Student: The target is a GyrI-like domain-containing protein from Euryarchaeota: MEIKLKKTEEKQVAYIFYTGPVEDMGDLIGEIVDWMMAQNVEMTGPPYSAYYTSPAEVAPQDMQYEMGVPFAGQASEAGKVKIKTMPVQKVISAIHKGPYSEVGPVYEVLMNKVIEDGYQMIGAPIEIYFNSPMEVPESDLLTEIQFPVVKI

The starting nanobody, numbered sequentially, is: QVQLVESGGGLVQAGGSLRLSCAASERLSRYYVMGWFRQAPGKEREFVAAINHSGDRTDYADSVKGRFTISRDNNKNTISLQMNSLKPEDTAVYYCAARFNFSSDNSEKRYRHWGQGTQVTVSS

Predicted complex (target, then binder):
Amino acid sequence: MEIKLKKTEEKQVAYIFYTGPVEDMGDLIGEIVDWMMAQNVEMTGPPYSAYYTSPAEVAPQDMQYEMGVPFAGQASEAGKVKIKTMPVQKVISAIHKGPYSEVGPVYEVLMNKVIEDGYQMIGAPIEIYFNSPMEVPESDLLTEIQFPVVKI
Amino acid sequence: QVQLVESGGGLVQAGGSLRLSCAASERLSRYYVMGWFRQAPGKEREFVAAINHSGDRTDYADSVKGRFTISRDNNKNTISLQMNSLKPEDTAVYYCAARFNFSSDNSEKRYRHWGQGTQVTVSS
């Protein structure tokens, strides 16, 4: 597994903050896509999630996370959809190839790397979804996991 | 707004065939998996079939495998359901529906957009 230290790009995102099971994420992205169509704006990159709680620590219905989509153009917030700018961040990251349910070992490897290299996490872990299960078999799903960090 | 319009329903004898169509807006079809559901009187609406945007991934309910074929015509922005070897238990209102293509979950609750439905009646 290749681990990378890199800087992200600044981007405008449309997102929904949500409390509930993670299997609801497709519904959240669908709501954002419907909003984008109504606002006549364009998706500029893959969807992401940011996790504010851990499934090891809370029940599924109590998970807190956001789902979002980067976009270009002028738009107004509506309903649950909010707009923010994600800043440039330094991240330690890796790409997971395979089913979403098998992502846990990647988190362990990244956490160990953060500690070994003297970094401190400064934000929620981010997952970026480069393809979908309706495009490829689960064994070919590509998810980037990013840990936002600062050097101690 | 997203619009889904079904057509092609009607009365057919058992063993016969029928082809349903659903027209969708071009913007919806790019980002969504399209599918068919059906609801018999007194029953819950059930999944029938789904197809992705490129047409190369499909899914079917066990009760219709081998008899029904979902297909897609991206030039016309339509999907179709070819129904062969029809049985009286296929009698239902058939709904065209769409969900975001992020998941393989075909549960009714994942489908965000729905047509008004078309009646299919299969006589014995």
């Amino acid at each position: 597994m290749e681990i990378k230290l890199k800087k992200t790009e600044e981007k405008q995102v449309a997102y929904i903050f949500y409390t509930g099971p993670v299997e609801d994420m497709g519904d959240l992205i669908g709501e954002i896509v419907d909003w984008m169509m109504a606002q006549n704006v364009e998706m500029t990159g893959p969807p992401y999630s940011a996790y504010y709680t851990s499934p090891a620590e809370v029940a599924p219905q109590d998970m807190q996370y956001e789902m979002g989509v980067p976009f270009a153009g002028q738009a107004s917030e509506a309903g649950k959809v909010k707009i923010k700018t994600m800043p440039v961040q330094k991240v330690i990251s890796a790409i997971h190839k395979g089913p979403y349910s098998e992502v846990g070992p990647v988190y362990e490897v990244l956490m160990n790397k953060v500690i070994e290299d003297g970094y401190q996490m400064i934000g929620a872990p981010i997952e970026i979804y480069f393809n979908s299960p309706m495009e490829v078999p689960e064994s070919d799903l590509l998810t980037e996991i990013q840990f936002p960090v600062v050097k101690i | 707004q997203v619009q889904l319009v079904e057509s092609g329903g009607g009365l057919v004898q058992a063993g016969g065939s029928l082809r349903l169509s659903c027209a969708a807006s071009e913007r919806l079809s790019r980002y969504y998996v399209m599918g068919w559901f059906r609801q018999a009187p007194g029953k819950e609406r059930e999944f029938v079939a789904a197809i992705n945007h490129s047409g190369d991934r499909t899914d079917y309910a066990d009760s219709v495998k081998g008899r029904f074929t979902i297909s897609r015509d991206n030039n016309k922005n339509t999907i179709s359901l070819q129904m062969n070897s029809l049985k009286p238990e296929d009698t239902a209102v058939y709904y065209c529906a769409a969900r975001f293509n992020f998941s393989s979950d075909n549960s009714e609750k994942r489908y965000r957009h729905w047509g008004q439905g078309t009646q299919v009646t299969v006589s014995s």

Tutor: Every structure and binding outcome here is predicted, and nothing is measured.

Student: Binder S104, in CDR3, grazes target P133 and M134. Assume S104V is introduced. Is binding predicted to drop?

Tutor: Yes, sharply. No reliable pose emerges, and those faint contacts don't explain why.

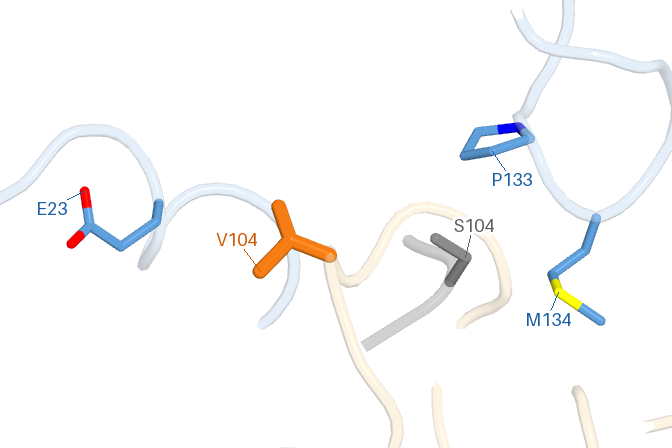
S104V near target E23, P133 and M134, with the old side chain gray, the new orange and the target blue. Here and below, any dashes link polar atoms that lie close in one sampled model; the description keeps to bonds found in a majority of the models.

Student: In CDR1, Y31 rests on target V33, while Y32 hydrogen-bonds to target D34 and G30's backbone. What does Y31R/Y32E do to the complex's strength?

Tutor: It greatly strengthens the predicted complex and becomes the template. R31 packs on target P47 and hydrogen-bonds to S132 and the Y129 and N131 backbones. E32 has no steady contact, so arginine's reach probably helps, though neither mutation appears alone.

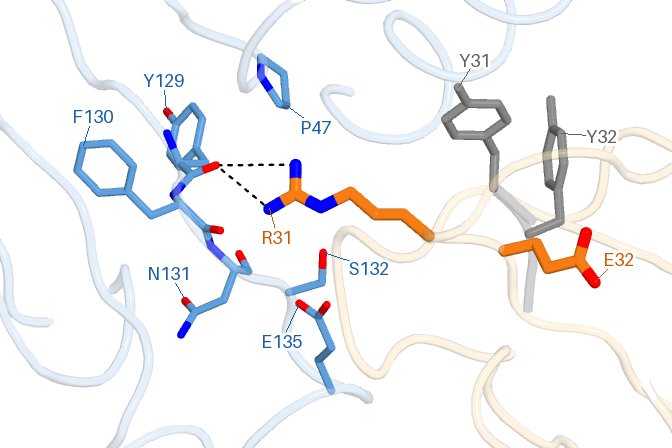
Y31R/Y32E with target P47, Y129, N131 and S132.

Student: R31 has those contacts, and CDR2's R57 lies against target M134, E135 and P137. Any binding benefit from R31N/R57Y?

Tutor: None. It's a predicted liability. N31 only brushes target V33, and Y57 keeps just M134. Both arginines lose contacts, so either could be responsible.

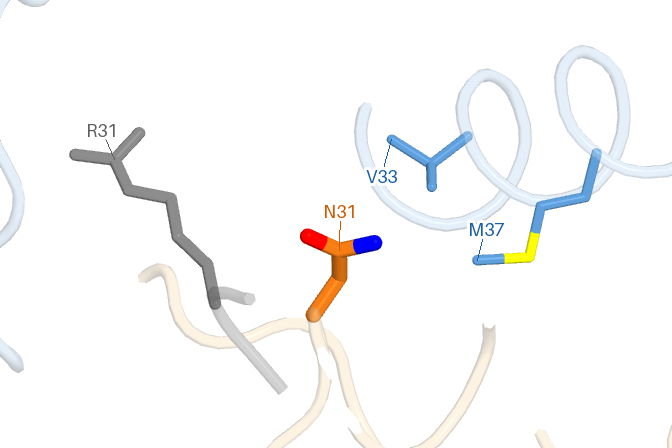
R31N with target V33 and M37.

Student: CDR2's I51 has no lasting contact. CDR3's N101 packs and hydrogen-bonds against target S132 and M134. With I51A/N101Y, is binding predicted to drop?

Tutor: Yes, steeply. Y101 reaches target E135 but loses the bond to M134's backbone, and binder R31 lets go of P47, N131 and S132. The ring may crowd this loop, or A51 may weaken the nanobody's core.

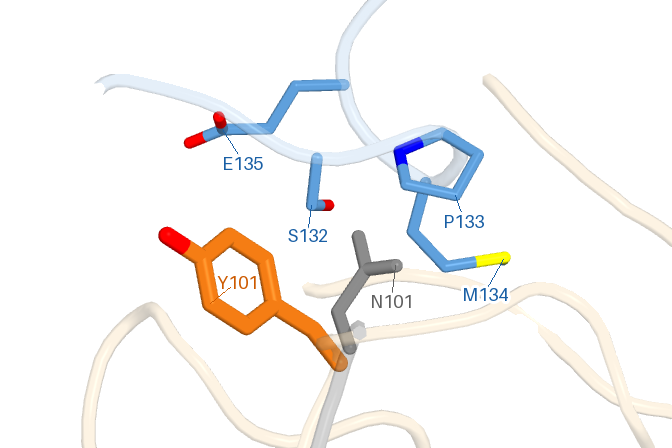
N101Y with target S132 through E135.

Student: CDR3's S103 hardly meets target P133. What does S103M do to the complex?

Tutor: It weakens it greatly in the prediction. M103 merely skims target G26 and P133, while binder R31 loses P47 and N131, and F102 loses G26. The longer chain seems to unsettle established contacts.

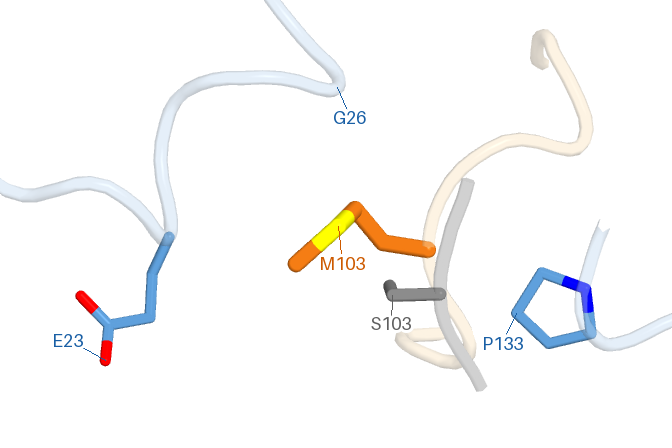
S103M with target E23, G26 and P133.

Student: CDR2's T58 skims target M134, and CDR3's F102 nestles against target M25, G26, M67 and Y129. Any benefit from T58A/F102V?

Tutor: None, and the predicted cost is large. A58 still skims M134, but V102 retains only G26. Valine is probably too short for this hydrophobic pocket, although T58A could contribute.

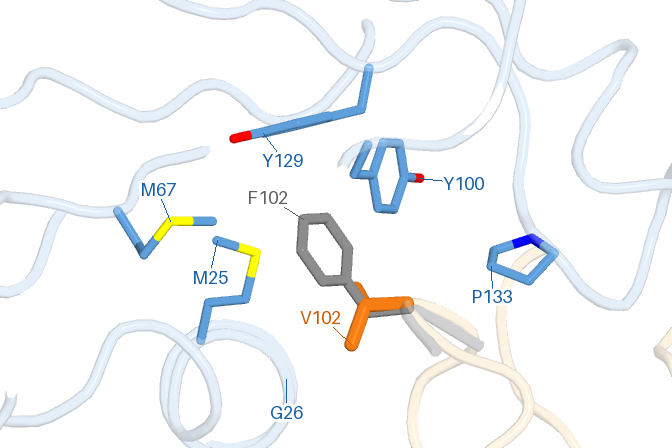
F102V with target M25, G26, M67, Y100 and Y129.

Student: Binder F100 sits on the target helix at I29, G30 and V33. Assume F100V is introduced. Is binding predicted to drop?

Tutor: No, it's predicted to rise, making this the template. V100 keeps target G30 and V33, and binder E26 now meets M37. A compact hydrophobe may sit more comfortably against the helix.

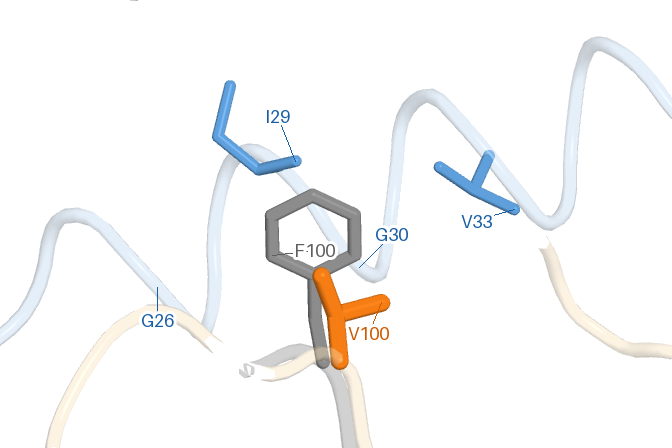
F100V with target G26, I29, G30 and V33.

Student: R57 contacts target M134 and E135, and S103 grazes P133. What does R57Y/S103G do to the complex?

Tutor: It weakens the predicted complex severely, leaving no dependable pose. Losing positive charge near target E135 could matter, as could glycine loosening CDR3.

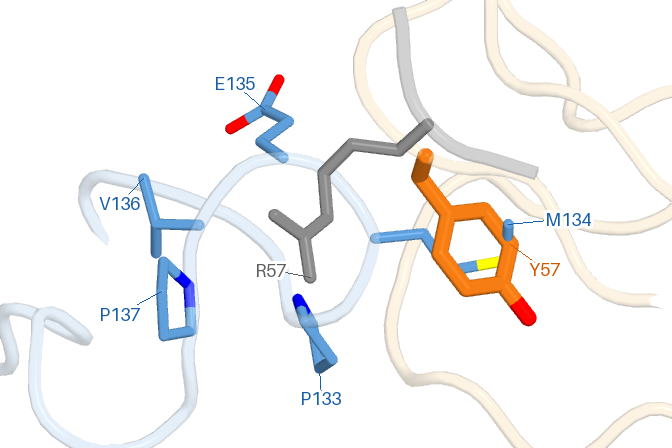
R57Y with target P133 through P137.

Student: CDR2's A50 brushes target M134, and N101 holds S132 and M134. Any benefit from A50V/N101D?

Tutor: Yes, a predicted benefit, and both mutations enter the template. V50 still only brushes M134. D101 keeps asparagine's hydrogen bonds and adds target P133, binder R30 forms a salt bridge with E135, and R57 bonds to M134's backbone. Aspartate's similar shape probably preserves the fit, but the credit can't be divided.

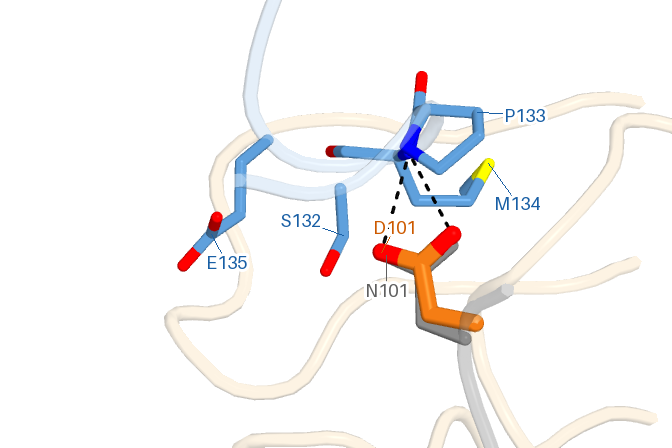
N101D with target S132 through E135.

Student: CDR2's N52 packs on target M134 and bonds to its backbone. F102's pocket now includes target Y100. With N52D/F102A, is binding predicted to drop?

Tutor: Yes, drastically, with no credible pose. Alanine would leave the pocket empty, and aspartate lacks asparagine's hydrogen-bond donor. Either might be enough.

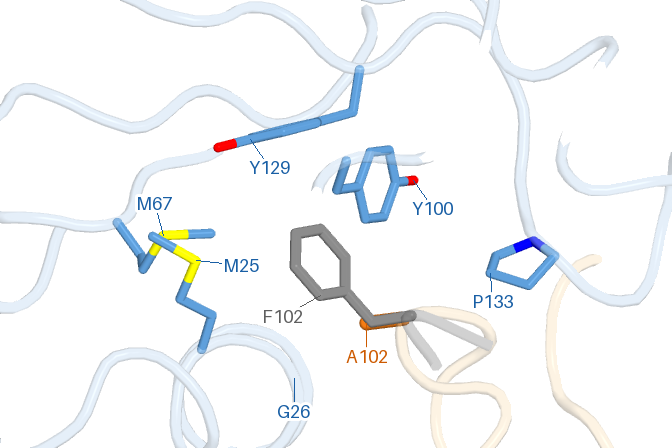
F102A with target M25, G26, M67, Y100 and Y129.

Student: D101 grips target S132 through M134, and F102 fills its pocket. What does D101G/F102S do to the complex?

Tutor: It weakens it heavily in the prediction, and no pose is trustworthy. Stripping back two neighboring side chains presumably removes CDR3's main anchors.

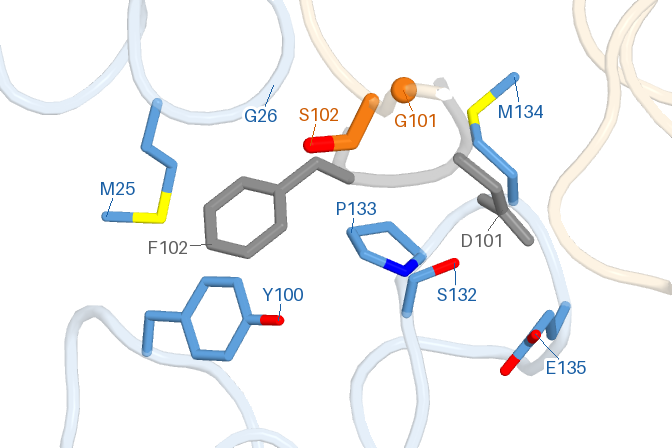
D101G/F102S with target M25, G26, Y100 and S132 through E135.

Student: R57 bonds to target M134's backbone and lies against E135 and V136. Any benefit from R57F?

Tutor: None. It's a major predicted liability. F57 only packs on M134, and binder R30 loses its bridge to E135. This lone mutation suggests the acidic loop prefers a flexible, positive donor to a ring, consistent with both R57Y rounds.

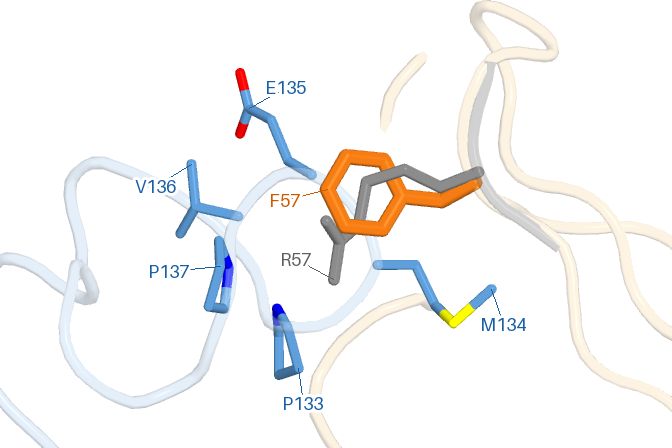
R57F with target P133 through P137.

Student: CDR1's S29 lightly touches target V33 and M43, and T58 skims M134. Assume S29R/T58W is introduced. Is binding predicted to drop?

Tutor: No, it's predicted to stay about level, so the template stands. R29 bonds to target V41's backbone and W58 barely reaches M134, while binder R31 loses its S132 bond. Gains and losses may cancel.

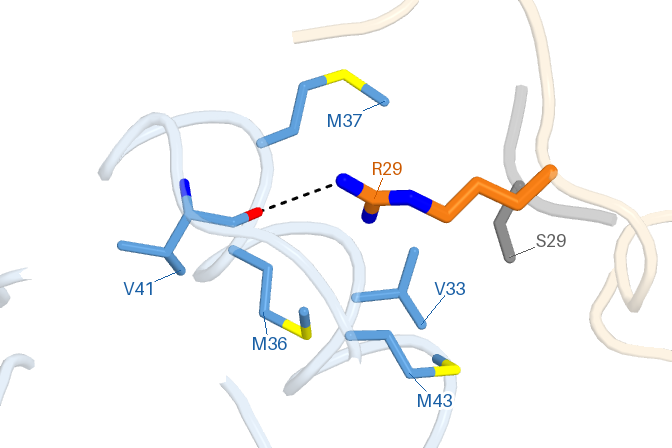
S29R with target V33, M36, M37, V41 and M43.

Student: V50 just brushes target M134. What does V50I do to the complex?

Tutor: Nothing notable in the prediction, and V50 stays. I50 packs on M134, but that added contact apparently contributes little.

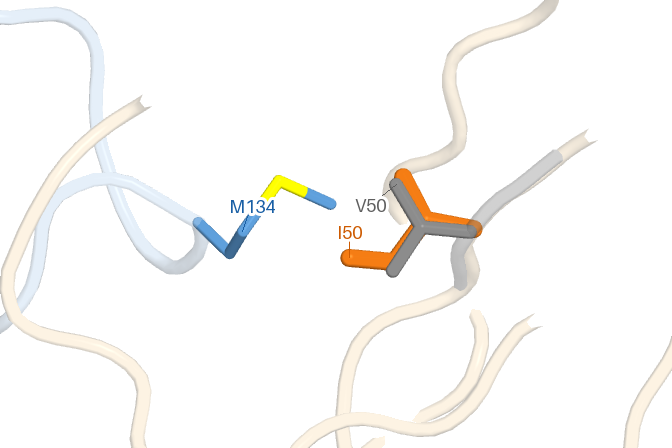
V50I with target M134.

Student: CDR3's R99 grazes target M134, and D101 holds S132 through M134. Any benefit from R99Y/D101E?

Tutor: None. Predicted binding falls sharply, with no convincing pose. Glutamate may be too long for this spot, though R99Y could also disturb CDR3.

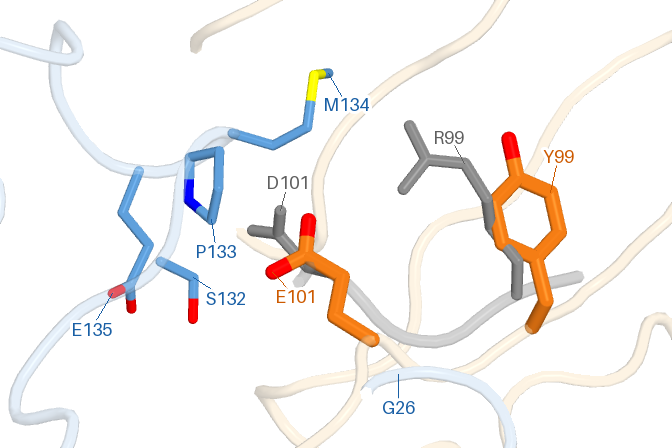
R99Y/D101E with target G26 and S132 through E135.

Student: Which design is best overall?

Tutor: The one carrying Y31R/Y32E/A50V/F100V/N101D, with a confidently modelled interface and far better predicted binding than the start: QVQLVESGGGLVQAGGSLRLSCAASERLSRREVMGWFRQAPGKEREFVAVINHSGDRTDYADSVKGRFTISRDNNKNTISLQMNSLKPEDTAVYYCAARVDFSSDNSEKRYRHWGQGTQVTVSS

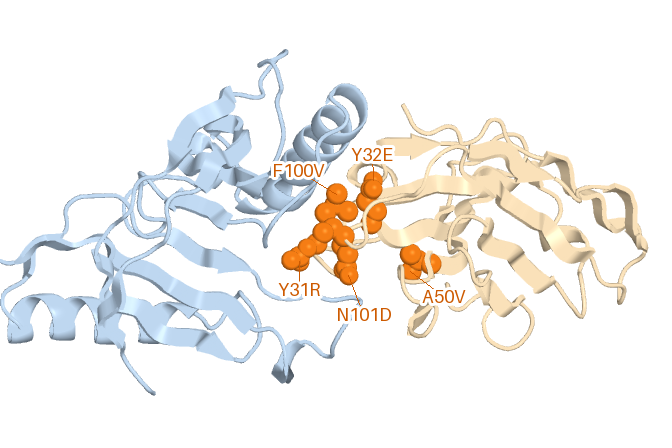
The final complex, with the target pale blue, the binder pale orange and the mutated side chains as orange spheres.

Student: What does this target want from a binder?

Tutor: The predictions favor F102's large ring in the pocket of target M25, G26, M67, Y100 and Y129, with compact V100 against the neighboring helix. Along the target's S132 to V136 loop, they favor polar partners: long R31 and R57, short N52 and D101, and R30 pairing with E135. Binder R110 pairs with target D24 and D27, and R112 and H113 with D34, though no round probes these three.

Avoid rings at binder 57, methionine at 103 and valine at 104. Shrinking 102 or enlarging 101 also looks costly, but that evidence comes only from paired mutations.